# Reading a nanobody's interface with TdiR

Our target was the transcriptional regulatory protein TdiR from Hyphomicrobiales, possibly just one domain of it.

Target sequence: MGDLRRTIAVVDDDASIRRSVGRLVNAYGFANIEYASAEAFLVRDPAVAIDCLVLDIDLGGISGIELQHRLKEAGVNLPVIFITALEDNRLRTEAEREGCIAYLRKPFAGSVLIAAIKKALGL

Starting nanobody, numbered sequentially along the chain: EVQLVESGGGLVQAGGSLRLFCAASGFISRSFLEAWLRQAPGKRREWVALIMKSGKQYYADSVKDRFTISRDNAKNTVSLQMNSLKPEDTAIYFCARLWPGLQMLWGQGTQVTVSS

Backbone model:
Amino acid sequence: MGDLRRTIAVVDDDASIRRSVGRLVNAYGFANIEYASAEAFLVRDPAVAIDCLVLDIDLGGISGIELQHRLKEAGVNLPVIFITALEDNRLRTEAEREGCIAYLRKPFAGSVLIAAIKKALGL
Amino acid sequence: EVQLVESGGGLVQAGGSLRLFCAASGFISRSFLEAWLRQAPGKRREWVALIMKSGKQYYADSVKDRFTISRDNAKNTVSLQMNSLKPEDTAIYFCARLWPGLQMLWGQGTQVTVSS
Repeated sequence: MGDLRRTIAVVDDDASIRRSVGRLVNAYGFANIEYASAEAFLVRDPAVAIDCLVLDIDLGGISGIELQHRLKEAGVNLPVIFITALEDNRLRTEAEREGCIAYLRKPFAGSVLIAAIKKALGL
Repeated sequence: EVQLVESGGGLVQAGGSLRLFCAASGFISRSFLEAWLRQAPGKRREWVALIMKSGKQYYADSVKDRFTISRDNAKNTVSLQMNSLKPEDTAIYFCARLWPGLQMLWGQGTQVTVSS
């Protein structure tokens, strides 16, 4: 029997956020993998299975919205939950048009993120 | 099938320059992106630079303004110009290509050693 836990990828350039989200998802029985950038996520080892993506929009390089576009273009059907400090309704509209699971503004309650993750995984 | 071979590595003093090359056979025009990654001793492999099919370029903060990625579709090559090299740039450098469906291929790597 291998590891049956679902794996949540966290992409955020803020290490404090990555650690907090990682601890939170671990507490609810999920595995986590952290990425400091969209670029790092794109060139990750493809043998590492990812079930859900928690994704910051403002990453400094490739944005979270652009990462979502690139994953879709590459044929990757990965549920996406956005987290962001940005106050831009155009970004929310664009993310929702692309079919994100949820769009959460920082700061967000841990329970709200966990609910979004469970929705993404069909739990 | 695509085969990737890196070249151009070597020993260089801090502040020096090297140019790495990645030769490829097959479908350069079909790849989603090309990238350079590196792995320092005892460290995880990390990305360094990438270039999208569109030509848009991205760099890790640690190499920004010192490294330049370039693509030559006619020669099926990708190169990495590395300037102002630092001892922390010492690593095995790999080129990689990513295709639709996240199929990734990378080469065997080329060693870059930067002495102080």

The structures and binding outcomes you will meet here were all computed, with no affinity measurement behind them.

## 1. L102F

We began in the binder's CDR3 with L102F, where the leucine had rested against V76 in a target loop. With this mutation, predicted binding held steady.

The phenylalanine kept V76 and also reached the target's L42, R44 and L71. So why no gain? The contacts didn't say, and the starting design remained our baseline.

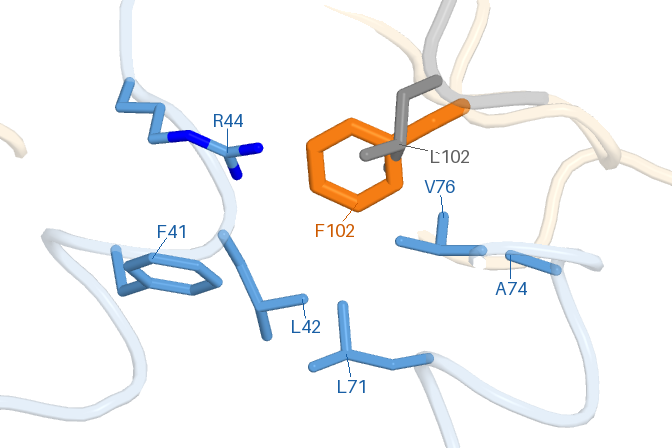
L102F beside target F41, L42, R44, L71, A74 and V76, with the old side chain gray, the new one orange and target residues blue. Dashes in these pictures mark polar contacts in a single prediction; the text counts only contacts that most of the models share.

## 2. M52F

Next came M52F in CDR2, where the methionine lay against the target's helical R70. Of the baseline and this variant, the better predicted binder was the variant.

F52 stayed on R70 and added the target's L42 and I62. A flat, rigid ring probably bridged those greasy side chains better than a flexible methionine could. We carried M52F forward.

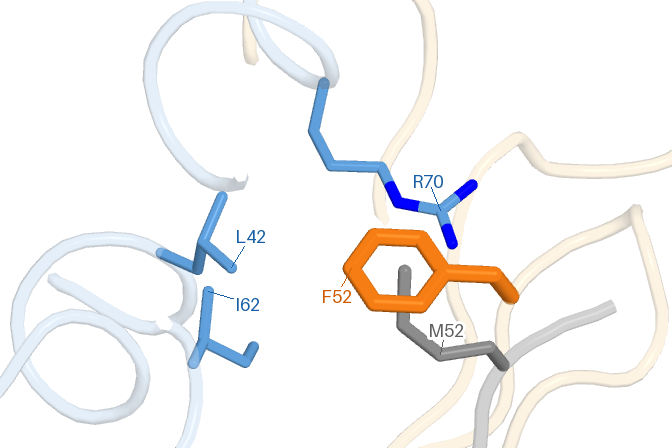
M52F with target L42, I62 and R70.

## 3. Y58L

Further along CDR2, the binder's Y58 touched target I62 and hydrogen-bonded to E66. Y58L made what was predicted to be a far poorer binder than the baseline.

No reliable bound arrangement emerged, so we had no new contacts to inspect. Leucine has neither a ring nor a hydroxyl, and this site may have needed both. The tyrosine stayed.

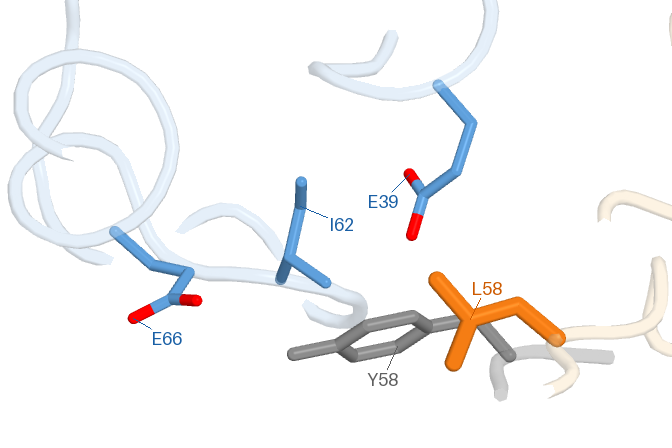
Y58L with target E39, I62 and E66.

## 4. F32Q

Now to CDR1 and F32Q. The phenylalanine leaned on the target's R70 and A74, and with the mutation the binder's modelled hold loosened.

Glutamine kept only A74. Remember that arginine offers a hydrocarbon stem and a flat tip, both good partners for a ring, and a polar amide probably covered them poorly. We kept F32.

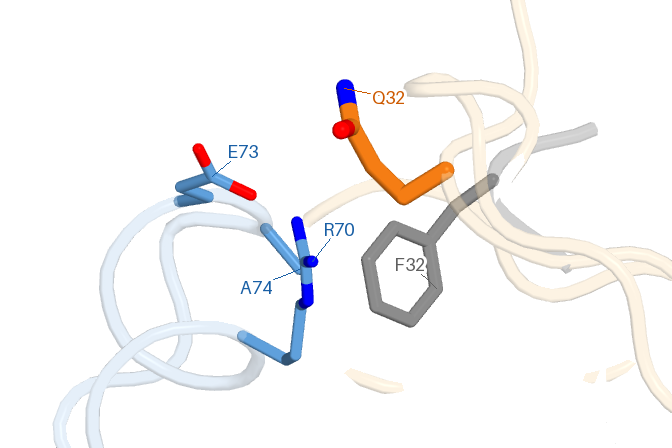
F32Q with target R70, E73 and A74.

## 5. P100R

Back in CDR3, P100R replaced a proline that only grazed target A74. Relative to the baseline, this variant was predicted to bind better.

The arginine settled against A74 and hydrogen-bonded to the backbone of target E73, while the binder's F32 also came into contact with E73. A long hydrogen-bond donor could plausibly reach where proline could not. This became the baseline.

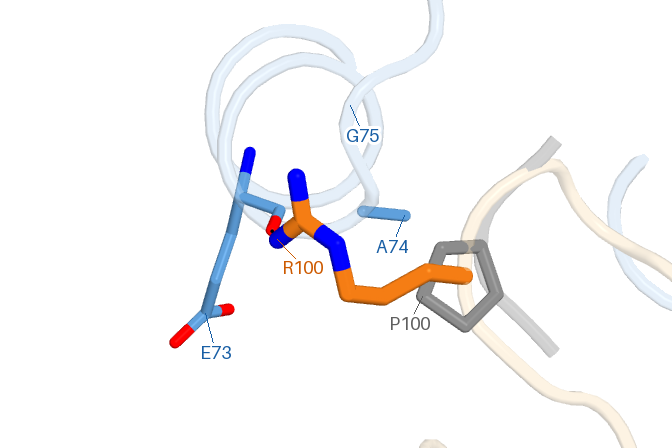
P100R with target E73, A74 and G75.

## 6. F32K

The binder's F32 now touched target R70, E73 and A74, and the next mutation was F32K. The predicted outcome was a large loss of binding.

The variant could not be placed on the target with confidence. You might have expected lysine to pair with E73, but it also removed the ring and would have put a positive charge near R70. We set it aside.

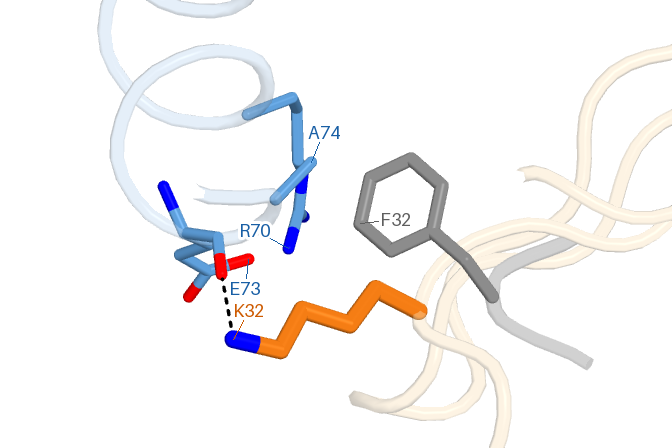
F32K with target R70, E73 and A74.

## 7. F32G/L33F/L50V/F52M

This variant combined F32G/L33F in CDR1 with L50V/F52M in CDR2. On the target, F32 had covered R70, E73 and A74, L33 had brushed L42, L50 had met E39, and F52 had spanned L42, I62 and R70. With these mutations, computed binding weakened sharply.

No trustworthy complex came out. Losing both rings beside R70 was a plausible cause, though we couldn't separate the mutations. The baseline stood.

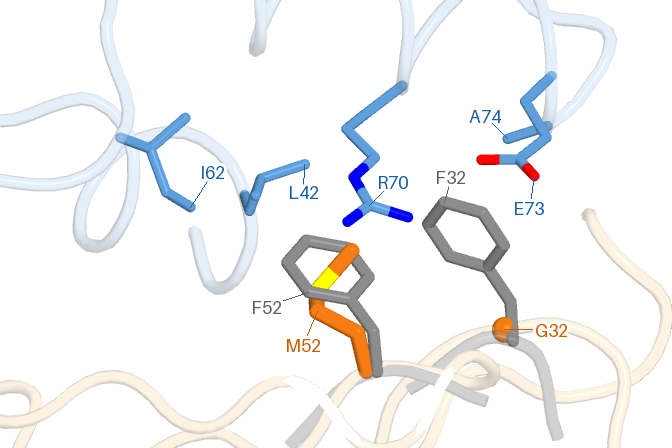
F52M and F32G, laid onto the earlier design's pose, with target L42, I62, R70, E73 and A74.

## 8. F32Y/L50K/S54E/R100D

Here we had F32Y/L50K/S54E/R100D. The binder's F32 sat on target R70, E73 and A74, L50 on E39, S54 at the fringe of R70, and R100 on A74 and the E73 backbone. Between baseline and variant, the better predicted binder was the baseline, by a wide margin.

The binding mode was left unresolved. Perhaps lysine was a poor substitute for leucine's nonpolar packing, or aspartate was repelled by E73, but no single mutation could be blamed. None was kept.

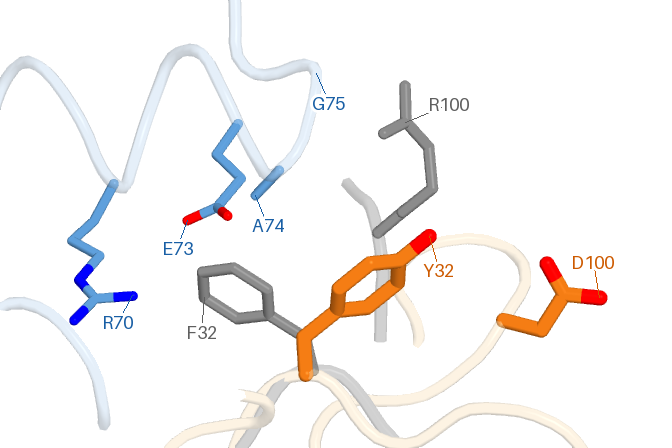
R100D and F32Y, laid onto the earlier design's pose, with target R70, E73, A74 and G75.

## 9. F52W

What about tryptophan in CDR2, where the binder's F52 lay among target L42, I62 and R70? F52W gave what was expected to be a much poorer binder than the baseline.

We got no dependable model of the complex. Since phenylalanine had outdone methionine here, my reading was that the space suited a single ring and a fused pair overfilled it. F52 remained.

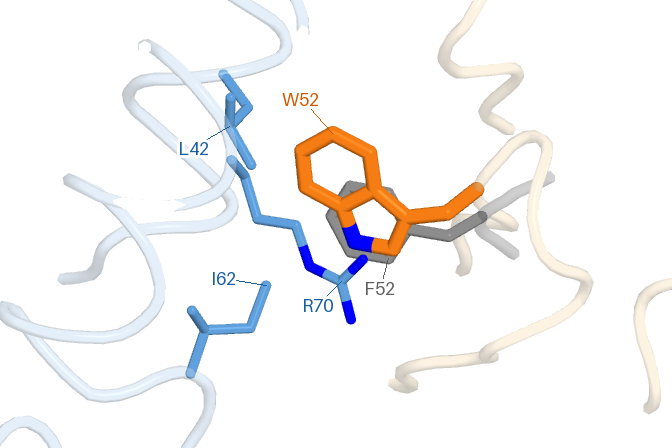
F52W with target L42, I62 and R70.

## 10. F32I

F32I put a branched hydrocarbon in place of the CDR1 ring that touched target R70, E73 and A74. The predicted grip on the target loosened.

Isoleucine reached only A74, although the binder's L102 picked up target L71. Being greasy was apparently not enough, and the position seemed to need a ring's breadth and reach. The baseline was unchanged.

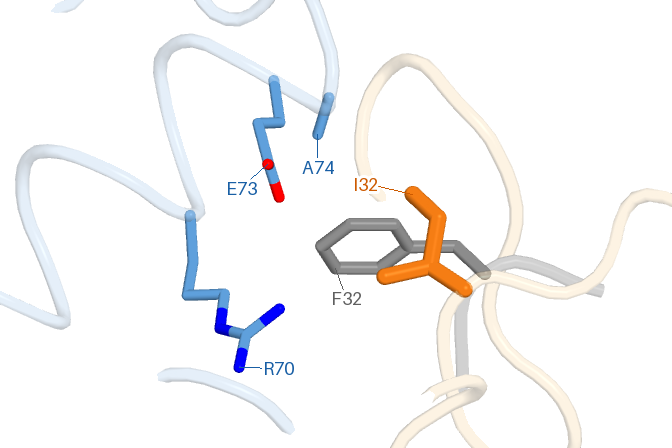
F32I with target R70, E73 and A74.

## 11. S54D

In CDR2, S54D replaced a serine that made only glancing contact with target R70. Compared with the baseline, this variant was computed to bind better.

D54 formed a salt bridge with R70. Elsewhere, the binder's L33 settled onto target L42, and F32 let go of E73. The likely benefit was a negative partner for an arginine already flanked by our rings. We carried S54D forward.

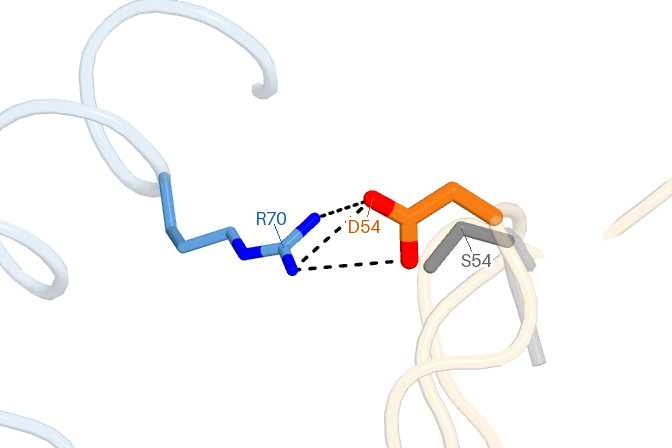
S54D with target R70.

## 12. L33F/L50M/G101A/L102P

L33F/L50M/G101A/L102P involved all three CDRs. Beforehand, L33 touched target L42, L50 touched E39, G101 shared a backbone hydrogen bond with A74, and L102 rested on V76. The computed result was a loss of binding.

F33 added target V43, M50 added L42, and the binder's W47 hydrogen-bonded to S37. But A101 merely touched A74, and P102 left V76 to skim P46. The binder's F32, R100 and M104 also lost R70, A74 and P46, respectively. A stiffer, reshaped CDR3 may have outweighed the gains, though nothing isolated that. We kept the baseline.

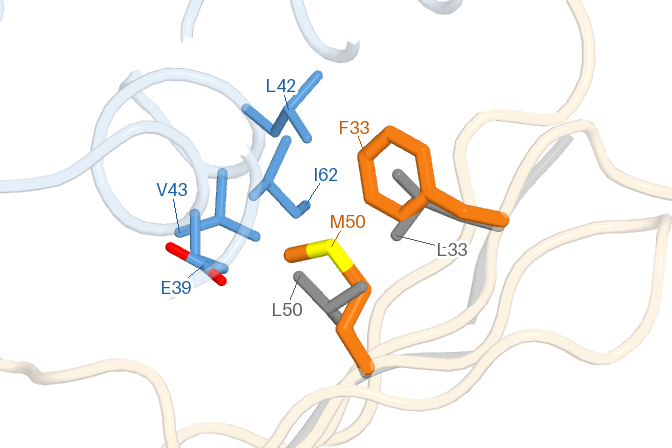
L50M and L33F with target E39, L42, V43 and I62.

## 13. D54L

D54L exchanged the CDR2 aspartate, salt-bridged to target R70, for a leucine of similar shape. With it, predicted binding weakened.

Leucine found no lasting contact with the target. Taken with the serine result, this suggested that charge mattered here more than bulk. D54 stayed.

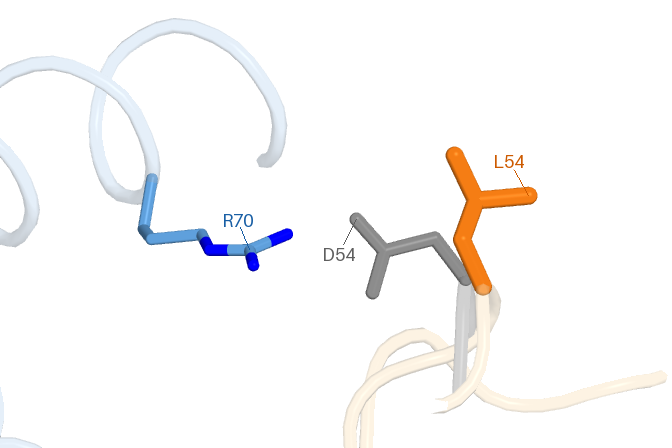
D54L with target R70.

## 14. F32W/L33V/L98V/M104I

F32W/L33V/L98V/M104I altered CDR1 and CDR3. On the target, F32 had touched R70 and A74, L33 had met L42, L98 had grazed L42, and M104 had lain on V43 and P46. Of baseline and variant, the variant was predicted to bind better.

W32 stretched across target L42, R70, L71 and A74. V33 kept L42, V98 skimmed L42 and V43, and I104 touched V43 and R44. The binder's framework R45 gained a salt bridge to target D45, L50 gained L42, and L102 gained F41, while R100 and G101 gave up their contacts with A74.

Perhaps the smaller valines made room for the larger ring, but the credit belonged to the set. All four mutations went forward.

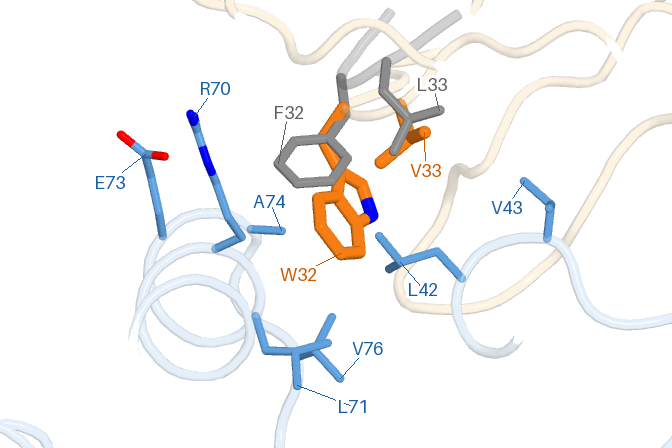
F32W and L33V with target L42, V43, R70, L71, E73, A74 and V76.

## 15. I104Y

In CDR3, I104 rested against the target loop at V43 and R44. I104Y yielded a poorer predicted binder than the baseline.

The tyrosine touched target V43 and P46 and hydrogen-bonded to the L42 backbone. The binder's W47, Y58 and R100 gained contacts with S37, E39 and E73, respectively. However, W32 lost L71, L102 lost F41, and the R45 salt bridge to target D45 broke. The bulky ring probably nudged the binder out of a better fit, so we retained isoleucine.

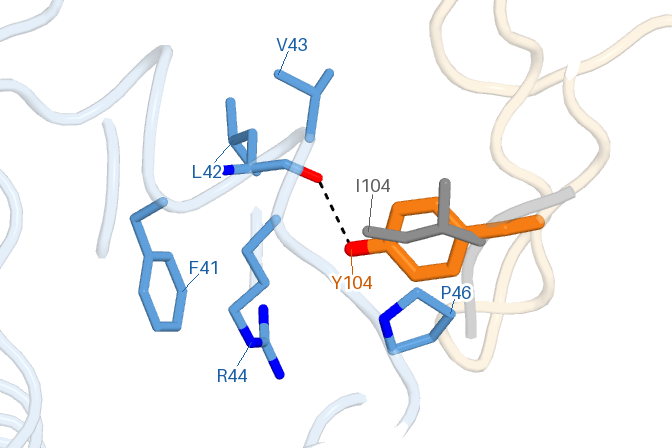
I104Y with target F41, L42, V43, R44 and P46.

## 16. W32F

W32F returned phenylalanine to CDR1, where tryptophan touched target L42, R70, L71 and A74. The modelled hold on the target loosened greatly.

F32 kept all of these but L71, which the binder's L102 picked up. Meanwhile, L50 lost target L42, I104 lost R44, and L102 lost a backbone hydrogen bond to R44. Phenylalanine had served in earlier baselines, so this particular set of neighbors seemed to depend on the larger ring. W32 stayed.

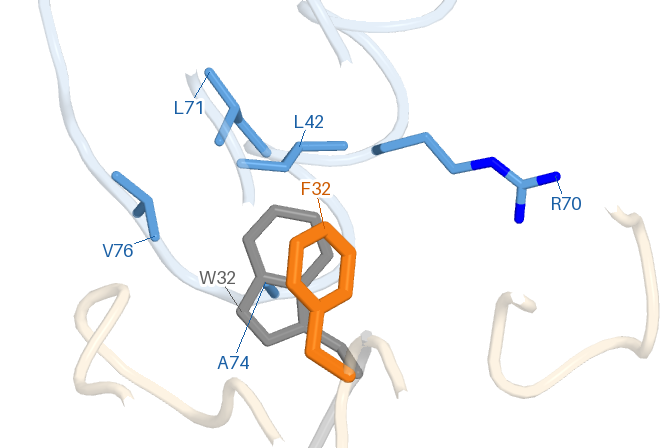
W32F with target L42, R70, L71, A74 and V76.

## What the target wanted

The best design came from variant 14 and carried F32W/L33V/M52F/S54D/L98V/P100R/M104I. It was predicted to bind far better than the start, through a confidently modelled interface.

Final sequence: EVQLVESGGGLVQAGGSLRLFCAASGFISRSWVEAWLRQAPGKRREWVALIFKDGKQYYADSVKDRFTISRDNAKNTVSLQMNSLKPEDTAIYFCARVWRGLQILWGQGTQVTVSS

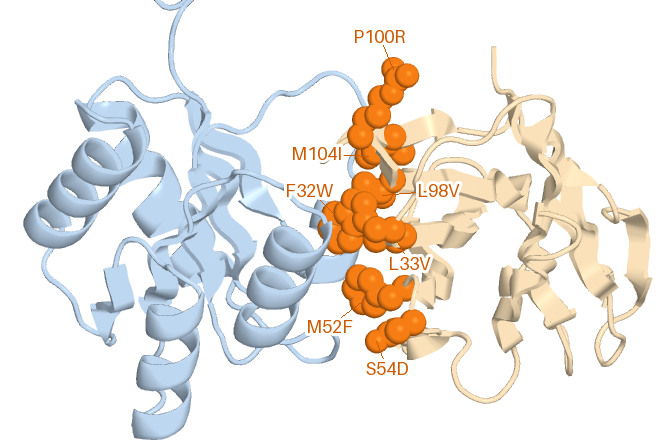
The final complex, with the target pale blue, the binder pale orange and side chains that differ from the start as orange spheres.

So what should you take away? The predictions favored aromatic cover around the target's L42 and R70: tryptophan at binder position 32, reaching L71 and A74, and phenylalanine at 52, reaching I62. They favored aspartate at 54 to pair with R70, and tyrosine at 58 to touch I62 and hydrogen-bond to E66, which also formed a salt bridge with the binder's K56.

Around that core, the favored design used aliphatic side chains: V33 and L50 on target L42, L102 on F41 and V76, and I104 on V43 and R44. Its framework joined in, with L37 and W106 on V43, W47 on E39 and A40, and R45 paired with target D45. Arginine at 100 helped when introduced, though it had no steady contact in the final model.

The predictions argued against glutamine, lysine or isoleucine at binder position 32, leucine at 54 or 58, tryptophan at 52 and tyrosine at 104. They favored a ring sized to its site, and extra contacts alone were no guarantee of a gain.